# Mutations in a minibinder against a DUF3109 family protein

The target is a DUF3109 family protein from Candidatus Kryptonia.

Target sequence: MESTVKTSASEREIVQVKNYKIDTLVFTAGFVPFCNVPVCRATCCYWGVYVDVKEREKILEYKDLILKYMDETQPHDVELWFEKEEWDDADFPSGKCVGTNVYNGKCVFLTKEGYCVLQIAAEKNGMYKWALKPFYCCIYPLTFWEGVLTYDDGHAQDLPYCGINAVHNHAGPVVEICKNEFVYVLGEDGYAELLEIYKKWKQENSNISGVK

Starting minibinder sequence: MSNLEKLLEGIEDESVFQEILSGLPEPVREKVEYVFDVIIEEGPERLSEEDVKELFRRQGVNFQSAKMFIRRLAKKVEGTPAATALENLVNIIS

In silico complex, binder last:
Amino acid sequence: MESTVKTSASEREIVQVKNYKIDTLVFTAGFVPFCNVPVCRATCCYWGVYVDVKEREKILEYKDLILKYMDETQPHDVELWFEKEEWDDADFPSGKCVGTNVYNGKCVFLTKEGYCVLQIAAEKNGMYKWALKPFYCCIYPLTFWEGVLTYDDGHAQDLPYCGINAVHNHAGPVVEICKNEFVYVLGEDGYAELLEIYKKWKQENSNISGVK
Amino acid sequence: MSNLEKLLEGIEDESVFQEILSGLPEPVREKVEYVFDVIIEEGPERLSEEDVKELFRRQGVNFQSAKMFIRRLAKKVEGTPAATALENLVNIIS
């Protein structure tokens, strides 16, 4: 008996900027103009995050600094910060990732107020705000999937403030709203190139419908 | 035994397995349920691991987020047949 698995899923439409493949979902998906931790309580961080094993090394190098800003809800035993198991994953620069642990119902690095201690520690000590923060936390709602920069719509669907279903809070498409995240990945000139591609894409899709 | 046959071994009671899957966020849960439904309906001998991976890719659900939630659930139910099924699924789609 022959397999008859059929899929009707849409193929990803991809544009190229520098050496990056980018999913055109970023041209249409909406997002909030800013995080609002007092409202959302950083629910996006409740399950932890994958980090590159080199990012783990850097975070552990700064353990004494990070511990200074942890509160009583966070684990002060550094052995509790990361899961023990590592995973092969080509969407991480070293090819390997590891998860942050969950402690008291949230990522180990999340304060009781819902702020990331890795960002707090960096900012309070004259470092760039994302110097200690994991890459995928910095670029959220963006992510990489099989080498393609895209919108993390699977994760975002469960988020009541910023998620894909919270459209009343959205201010525009991700490509317009998330400039800082795109610049972090692509650089200023890469983002400018992406915006030119977006403008052409938008015009072409308007012309397909016969509306300008 | 194929990895797809191993997935089905982890499901001794479909209603219990569905109750365990409720621990996943709805978009991820729907994908996992759909994949298992397809494997059950078609039979594991009629599918490849690549077929299963393609089932996960469609509809725009982010693949990395799905793997993370499935792994977390497998750890939460460690020692059960469901945990084995979930771990095998992650291995196939990784």
């Amino acid at each position: 008996m022959e397999s008859t698995v059929k899929t009707s899923a849409s193929e990803r439409e991809i544009v190229q900027v520098k050496n990056y493949k980018i999913d055109t979902l970023v041209f249409t998906a909406g997002f909030v103009p800013f995080c609002n931790v007092p409202v959302c309580r950083a629910t996006c961080c409740y399950w932890g995050v994958y980090v590159d094993v080199k990012e783990r090394e850097k975070i552990l190098e700064y353990k004494d600094l990070i511990l200074k800003y942890m509160d009583e809800t966070q684990p002060h035993d550094v052995e509790l910060w990361f899961e023990k198991e590592e995973w092969d994953d080509a969407d991480f620069p070293s090819g390997k990732c590891v998860g942050t642990n969950v402690y008291n119902g949230k990522c180990v690095f999340l304060t009781k107020e819902g702020y990331c201690v890795l960002q707090i520690a960096a900012e309070k000590n004259g470092m760039y705000k994302w110097a200690l923060k994991p890459f995928y936390c910095c670029i959220y709602p963006l992510t990489f999937w099989e080498g393609v920069l895209t919108y993390d719509d699977g994760h975002a669907q469960d988020l009541p403030y910023c998620g894909i279903n919270a459209v009343h809070n959205h201010a525009g498409p991700v490509v317009e709203i998330c400039k800082n995240e795109f610049v972090y990945v692509l650089g200023e000139d890469g983002y400018a190139e992406l915006l030119e591609i977006y403008k052409k894409w938008k015009q072409e899709n308007s012309n397909i419908s016969g509306v300008k | 035994m194929s990895n797809l046959e191993k997935l089905l071994e982890g499901i001794e009671d479909e209603s219990v397995f569905q109750e365990i899957l409720s621990g996943l966020p709805e978009p991820v849960r729907e994908k996992v349920e759909y994949v298992f439904d397809v494997i059950i309906e078609e039979g594991p001998e009629r599918l490849s691991e690549e077929d299963v991976k393609e089932l996960f890719r469609r509809q725009g659900v982010n693949f990395q987020s799905a793997k993370m939630f499935i792994r977390r659930l497998a750890k939460k139910v460690e020692g059960t047949p469901a945990a084995t099924a979930l771990e095998n699924l992650v291995n196939i789609i990784s």

All structures and binding outcomes described here were computed, not measured.

## 1. p.Tyr34Phe

The mutation p.Tyr34Phe, in the binder's helix 3, was predicted to leave the stability of the complex about unchanged. Neither ring kept steady contact with the target, so the deleted hydroxyl apparently had little role there. The pose did shift, bringing binder Glu50 near the like-charged target Glu146 and taking binder Arg72 off target Trp47. The starting design was kept.

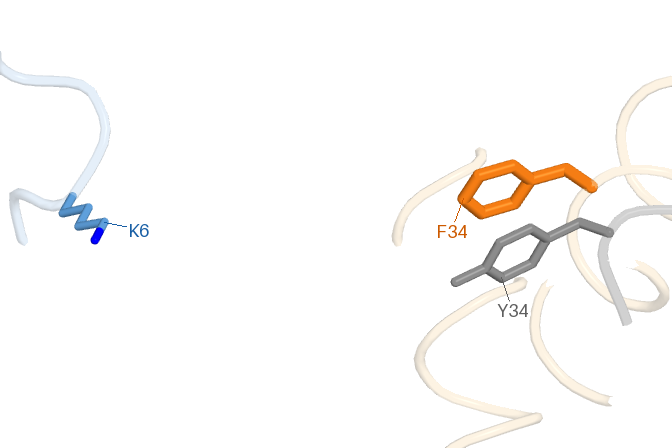
The site of p.Tyr34Phe with target Lys6, showing the old side chain in gray, the new one in orange and the target in blue. Dashes in these pictures mark polar contacts in a single prediction; the text follows the consensus of the predictions, so the two can differ.

## 2. p.Glu42Asn and p.Arg72Tyr

Together, p.Glu42Asn and p.Arg72Tyr were predicted to destabilize the complex, and the mutant could not be placed reliably. Binder Glu42, in helix 3, had only grazed target Thr4 and Val5. Binder Arg72, in helix 5, had hydrogen-bonded to the backbone of target Trp47 and Thr100, rested against Trp47 and formed a salt bridge with Glu83. Tyrosine cannot supply that positive charge, making it the likelier cause, though the mutations were not separated. Both were dropped.

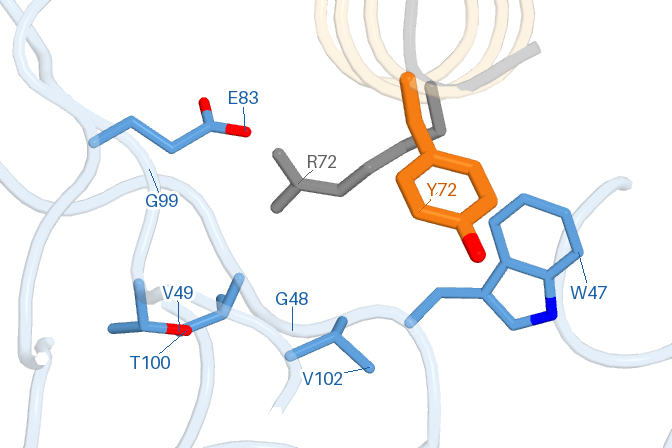
The p.Arg72Tyr site overlaid on the earlier design's pose, with target Trp47, Glu83 and Thr100.

## 3. p.Phe56Leu and p.Ser65Tyr

The mutant carrying p.Phe56Leu and p.Ser65Tyr was predicted to stabilize the complex and became the best design so far. Binder position 56, in helix 4, had no steady target contact with either residue. In helix 5, Ser65 had hydrogen-bonded to target Asp152, whereas the larger Tyr65 lay against target His155.

Binder Asn62 now hydrogen-bonded to Asp152, and binder Gly60 made a backbone hydrogen bond with target Gly154. Binder Arg57 lost its salt bridge to target Glu146, and binder Arg72 its packing on target Trp47. Ring packing against histidine may have helped, but neither mutation can be credited alone.

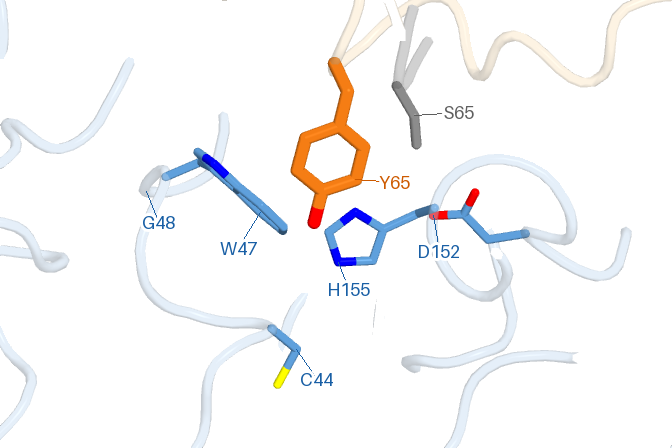
The p.Ser65Tyr site with target Trp47, Asp152 and His155.

## 4. p.Phe69Asp

Introducing p.Phe69Asp was predicted to destabilize the complex greatly, leaving no dependable pose. Binder Phe69, in helix 5, had leaned on target Trp47. A short, charged aspartate offers little surface to an indole ring and is costly to shield from water, which probably explained the loss. Phe69 was retained.

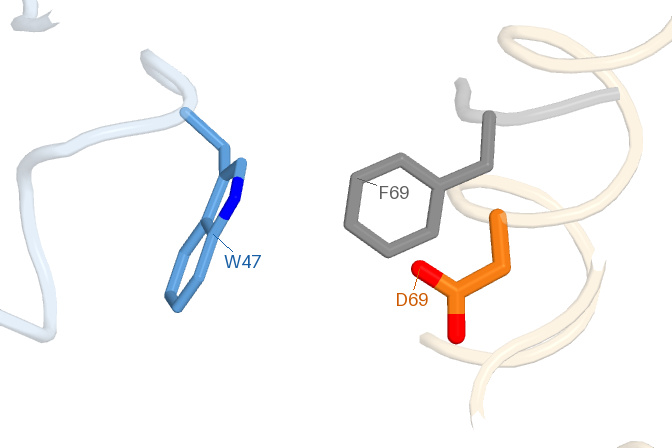
The p.Phe69Asp site beside target Trp47.

## 5. p.Phe69Tyr

With p.Phe69Tyr, the complex was predicted to be about as stable as with the best design so far. Binder Tyr69 still packed against target Trp47, suggesting that the ring mattered and a hydroxyl was tolerated. In a shifted pose, binder Asn62 moved from target Asp152 to Trp145, and binder Gly60 lost its backbone bond to target Gly154. The mutation was not adopted.

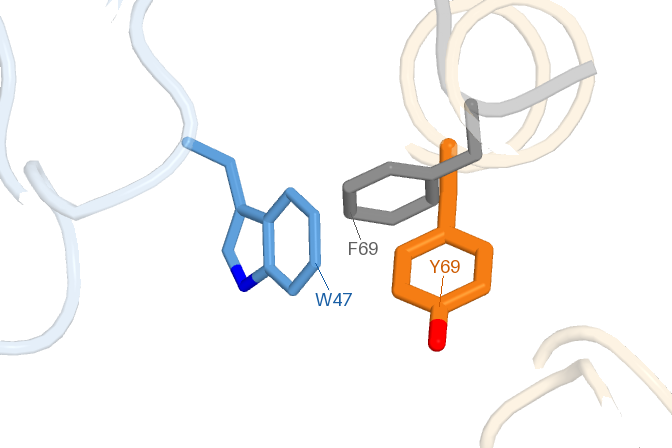
The p.Phe69Tyr site beside target Trp47.

## 6. p.Met68Glu

The helix 5 mutation p.Met68Glu was predicted to stabilize the complex and was carried forward. Binder Met68 had lain across target Gly48, Val49 and Tyr50. Glu68 kept only the Tyr50 contact, so local packing did not explain the gain.

The accompanying shift in pose may have contributed. Binder Lys31 formed a salt bridge with target Asp153, while binder Pro27 and Lys53 settled against target Gln157 and Glu146, respectively. In exchange, binder Gly60 and Asn62 lost their contacts with target Gly154 and Asp152.

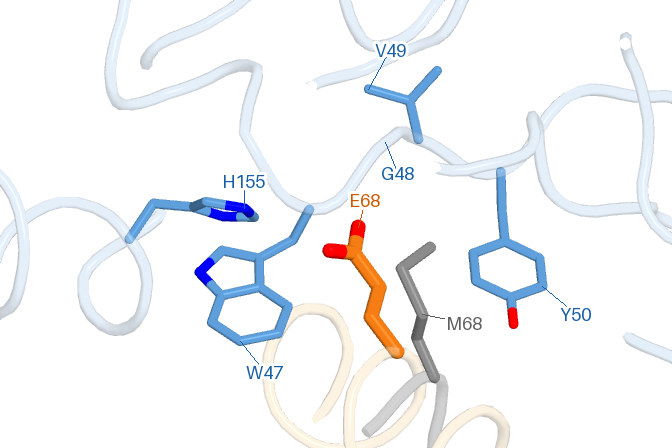
The p.Met68Glu site with target Gly48, Val49, Tyr50 and His155.

## 7. p.Lys53His and p.Glu87Leu

Combining p.Lys53His in helix 4 with p.Glu87Leu in helix 6 was predicted to destabilize the complex strongly. Binder His53 kept lysine's packing on target Glu146 and added a hydrogen bond, while binder Leu87 touched target Trp87 as glutamate had. Around target Trp145, binder Val61, Asn62 and Lys67 gained contacts as Gln64 and Ile93 lost theirs. These changes did not clearly account for the result, although losing a positive charge beside Glu146 may have hurt. Neither mutation was kept.

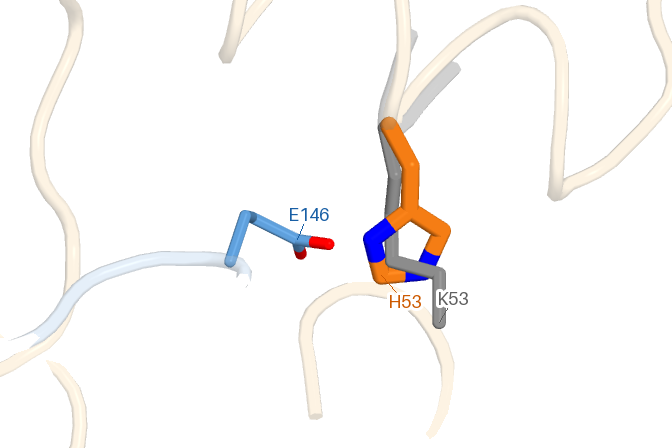
The p.Lys53His site beside target Glu146.

## 8. p.Pro27Tyr and p.Lys67Leu

The pair p.Pro27Tyr and p.Lys67Leu was predicted to destabilize the complex severely and was discarded. No reliable binding arrangement emerged. Binder Pro27, in a loop, had sat against target Gln157, and binder Lys67, in helix 5, had formed salt bridges with target Asp89 and Asp91. Leucine left those acids without their partner, while tyrosine may have crowded the loop contact. Either could have been responsible.

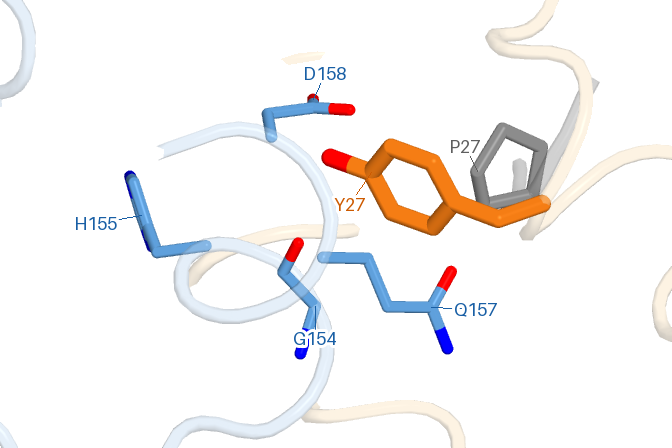
The p.Pro27Tyr site overlaid on the earlier design's pose, with target His155, Gln157 and Asp158.

## 9. p.Lys75Gly and p.Ile93Met

Making p.Lys75Gly and p.Ile93Met together was predicted to destabilize the complex by a wide margin. Binder Lys75, in helix 5, had paired with target Glu83 and packed against Glu85. Binder Ile93, in helix 6, had made a backbone hydrogen bond to target Trp145. Neither replacement held a steady contact.

The pose moved, and new contacts such as binder Ala74 on target Trp87 came with losses at binder Lys31, Lys53 and Leu56. Glycine removes the charge and tends to loosen helices, but its share of the effect was not isolated. Both mutations were rejected.

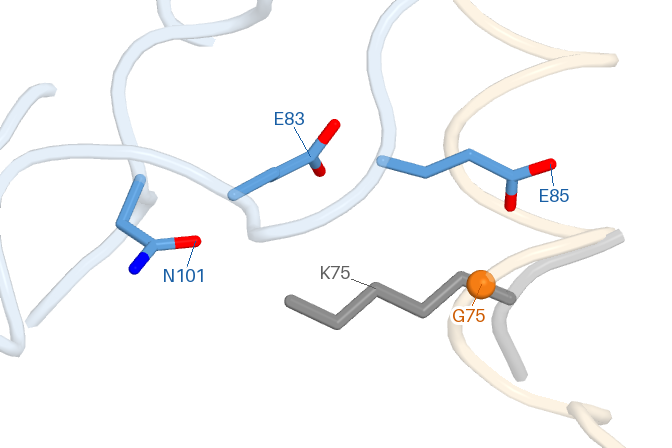
The p.Lys75Gly site with target Glu83, Glu85 and Asn101.

## 10. p.Arg72Ser

On its own, p.Arg72Ser was predicted to destabilize the complex greatly, and the binder's placement became uncertain. In the best design so far, Arg72 hydrogen-bonded to the backbone of target Trp47 and Thr100, packed against Tyr50 and paired with Glu83. Serine has neither the reach nor the charge for this. Along with the earlier tyrosine mutant, this suggested a need for a long, positive hydrogen-bond donor, and Arg72 stayed.

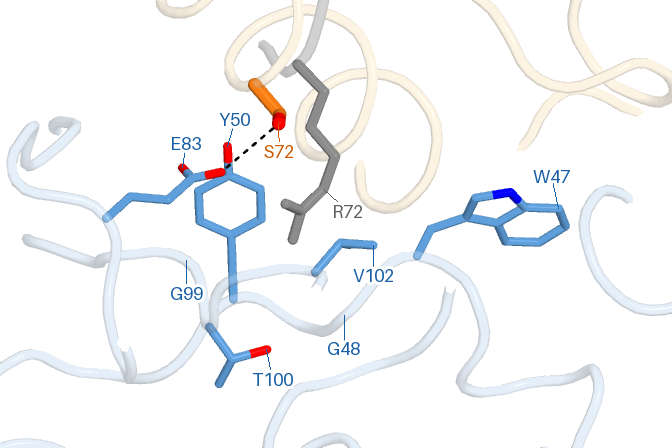
The p.Arg72Ser site with target Trp47, Tyr50, Glu83 and Thr100.

## 11. p.Phe69Asp

Tested in the design that now carried Glu68, p.Phe69Asp was again predicted to destabilize the complex strongly. This time a pose was obtained, in which binder Asp69 gave up target Trp47 to touch and hydrogen-bond with His155. Binder Arg72 gained packing on Trp47 but lost its bonds to target Glu83 and Thr100, among other rearrangements. The new polar contact apparently could not replace aromatic packing, and Phe69 was kept.

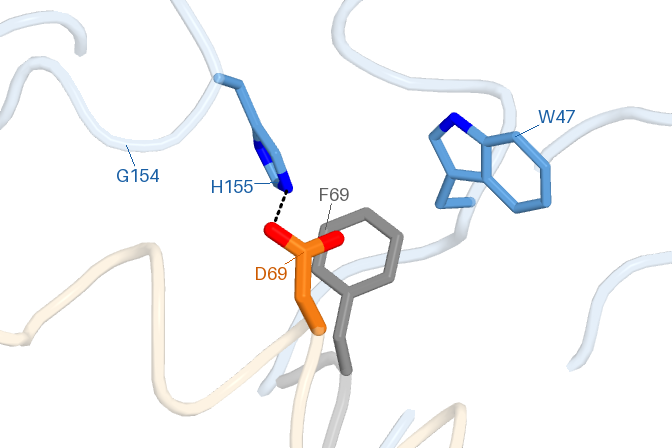
The p.Phe69Asp site with target Trp47, Gly154 and His155.

## 12. p.Pro27Val and p.Lys53Phe

Jointly, p.Pro27Val and p.Lys53Phe were predicted to destabilize the complex severely, with no trustworthy pose. Binder Pro27 had contacted target Gln157, and binder Lys53 target Glu146. Phenylalanine is a poor partner for a carboxylate, and branched valine may have altered the loop, but the two effects could not be distinguished. Neither mutation went forward.

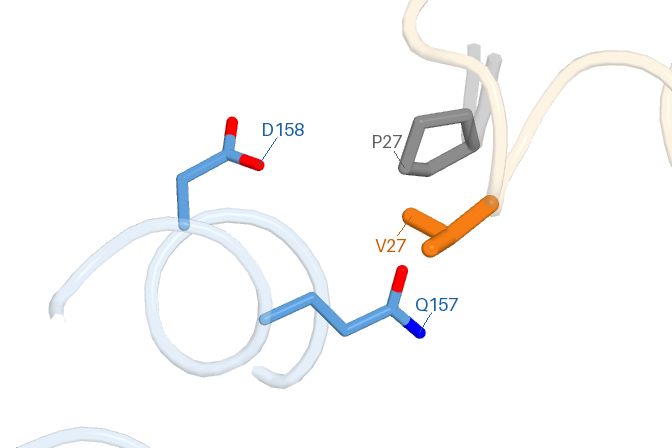
The p.Pro27Val site overlaid on the earlier design's pose, with target Gln157 and Asp158.

## 13. p.Phe63Asp

The single mutation p.Phe63Asp was predicted to destabilize the complex greatly and was not retained. Binder Phe63, in helix 5, had rested on target Trp145, and the mutant had no convincing docked position. As at binder position 69, the likely cause was the exchange of a broad hydrophobic ring for a small charged group against tryptophan.

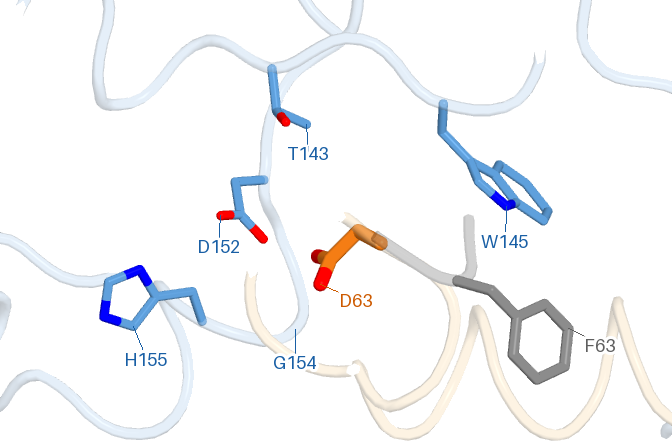
The p.Phe63Asp site with target Thr143, Trp145 and Asp152.

## 14. p.Pro27Glu and p.Glu87Asp

A mutant with p.Pro27Glu and p.Glu87Asp was predicted to destabilize the complex strongly and could not be positioned with confidence. Binder Pro27 had packed against target Gln157, next to Asp158, which might repel a glutamate. Binder Glu87 had touched target Trp87, which the shorter aspartate might reach less well. Neither explanation was tested separately, and both mutations were dropped.

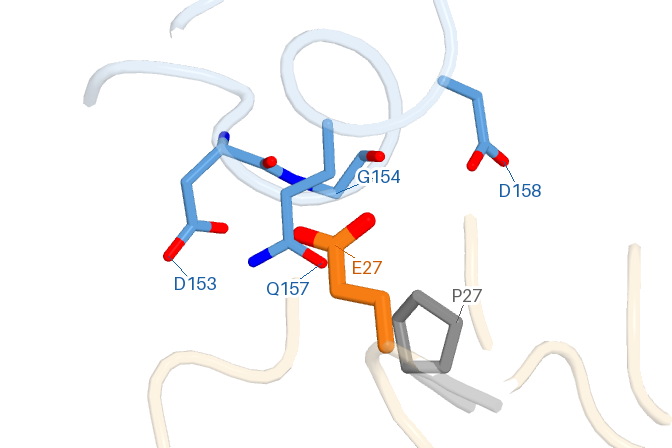
The p.Pro27Glu site overlaid on the earlier design's pose, with target Asp153, Gln157 and Asp158.

## 15. p.Ile93Val

The mutation p.Ile93Val was predicted to destabilize the complex severely, leaving the pose unresolved. Binder Ile93 had hydrogen-bonded to target Trp145 through its backbone, which valine shares, so the contacts did not explain the result. Isoleucine's exact shape may have helped position the end of helix 6, consistent with the earlier Met93 mutant also losing this bond. Ile93 remained.

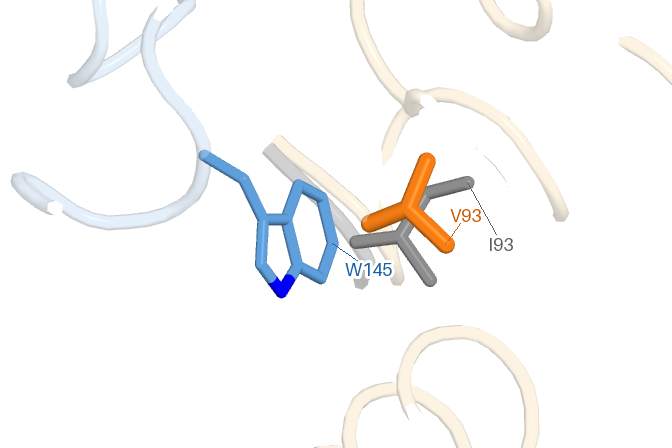
The p.Ile93Val site beside target Trp145.

## 16. p.Leu56Ile

Introducing p.Leu56Ile was predicted to destabilize the complex greatly. Binder Leu56 by now packed against target Trp145, and Ile56 did too. The losses lay elsewhere: binder Lys31 with target Asp153, binder Arg58 with the backbone of target Arg12, and binder Gln64 with Trp145. Branching closer to the backbone may have disturbed helix 4, although the local contact gave no explanation. Leu56 was kept.

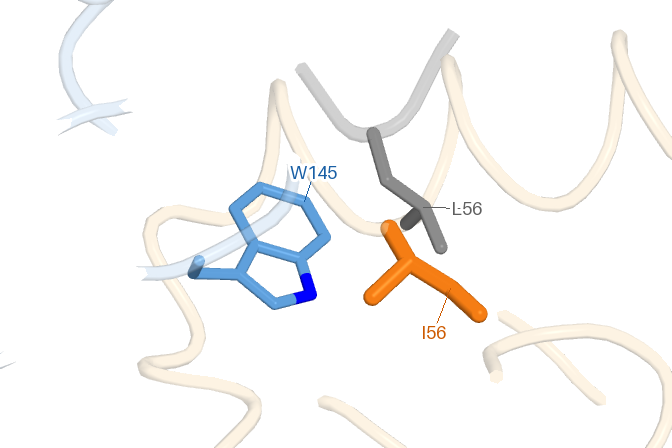
The p.Leu56Ile site beside target Trp145.

## 17. p.Pro27Leu

By itself, p.Pro27Leu was predicted to destabilize the complex. Binder Leu27 touched target Gln157 just as proline had, and no other contacts changed. The cause was therefore unclear, though a larger hydrophobic group may have suited this polar surface poorly. The best design so far was unchanged.

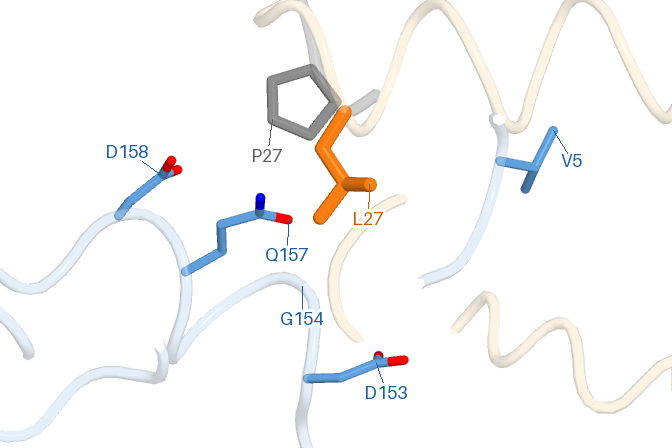
The p.Pro27Leu site with target Asp153, Gln157 and Asp158.

## 18. p.Pro27Ala

The mutation p.Pro27Ala was predicted to stabilize the complex and was adopted. Binder Ala27 kept the contact with target Gln157. Elsewhere, binder Asn62 and Gln64 gained hydrogen bonds to target Asp153 and Tyr136, respectively, and binder Phe63 reached target Glu146. Binder Lys31, Lys53 and Leu56 lost their respective contacts with target Asp153, Glu146 and Trp145. A smaller residue may have let the binder seat better, which fits the poorer predictions for every mutant with a larger residue here.

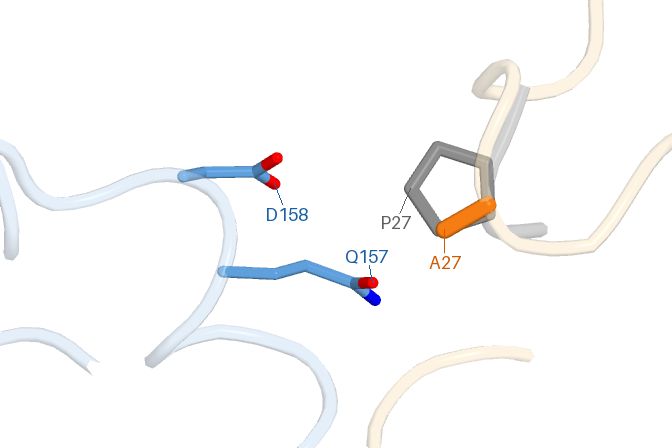
The p.Pro27Ala site with target Gln157 and Asp158.

## The resulting design

The best design overall carried p.Pro27Ala, p.Phe56Leu, p.Ser65Tyr and p.Met68Glu. It was predicted to form a far more stable complex than the starting design, and its interface was modelled with confidence.

Final sequence: MSNLEKLLEGIEDESVFQEILSGLPEAVREKVEYVFDVIIEEGPERLSEEDVKELLRRQGVNFQYAKEFIRRLAKKVEGTPAATALENLVNIIS

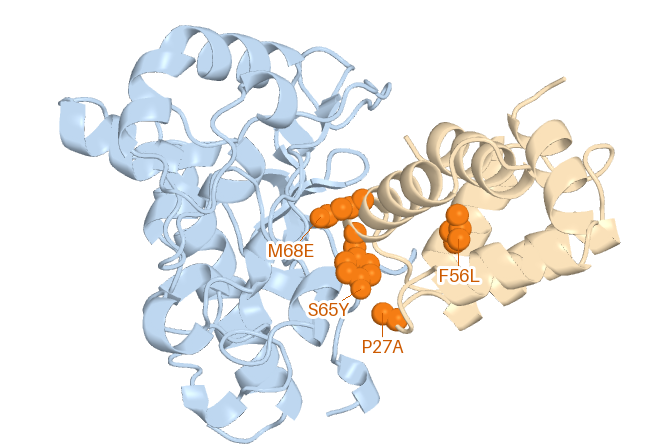
The whole final complex, with the target in pale blue, the binder in pale orange and the side chains that differ from the start as orange spheres.

## What the predictions favored

Binder helix 5 carried most of the interface, and the predictions favored aromatic rings against the target's tryptophans: Phe63 on Trp145, and phenylalanine or tyrosine at position 69 on Trp47. Binder Tyr65 packed against target Gly154 and His155 and hydrogen-bonded to Asp158, although it was only introduced alongside Leu56. Glutamate was preferred to methionine at binder position 68, where it finally touched target Tyr50 and hydrogen-bonded to His155.

Long, positive side chains complemented the target's acids. In the final model, binder Lys67 paired with target Asp89 and Asp91, binder Arg71 with Asp89, binder Lys75 with Glu83, and binder Lys53 and Arg57 with Glu146. Support for the lysines came only from double mutants, and Arg57 and Arg71 were never varied. Arg72, which retained its hydrogen bond to the backbone of target Trp47, was the basic residue supported by a single mutation.

Outside helix 5, the predictions favored a small alanine at binder position 27, facing target Gln157, along with Leu56 and Ile93. They argued against aspartate at binder positions 63 and 69, replacing Arg72, adding bulk at position 27, and assuming that similar hydrophobic residues are interchangeable at positions 56 and 93.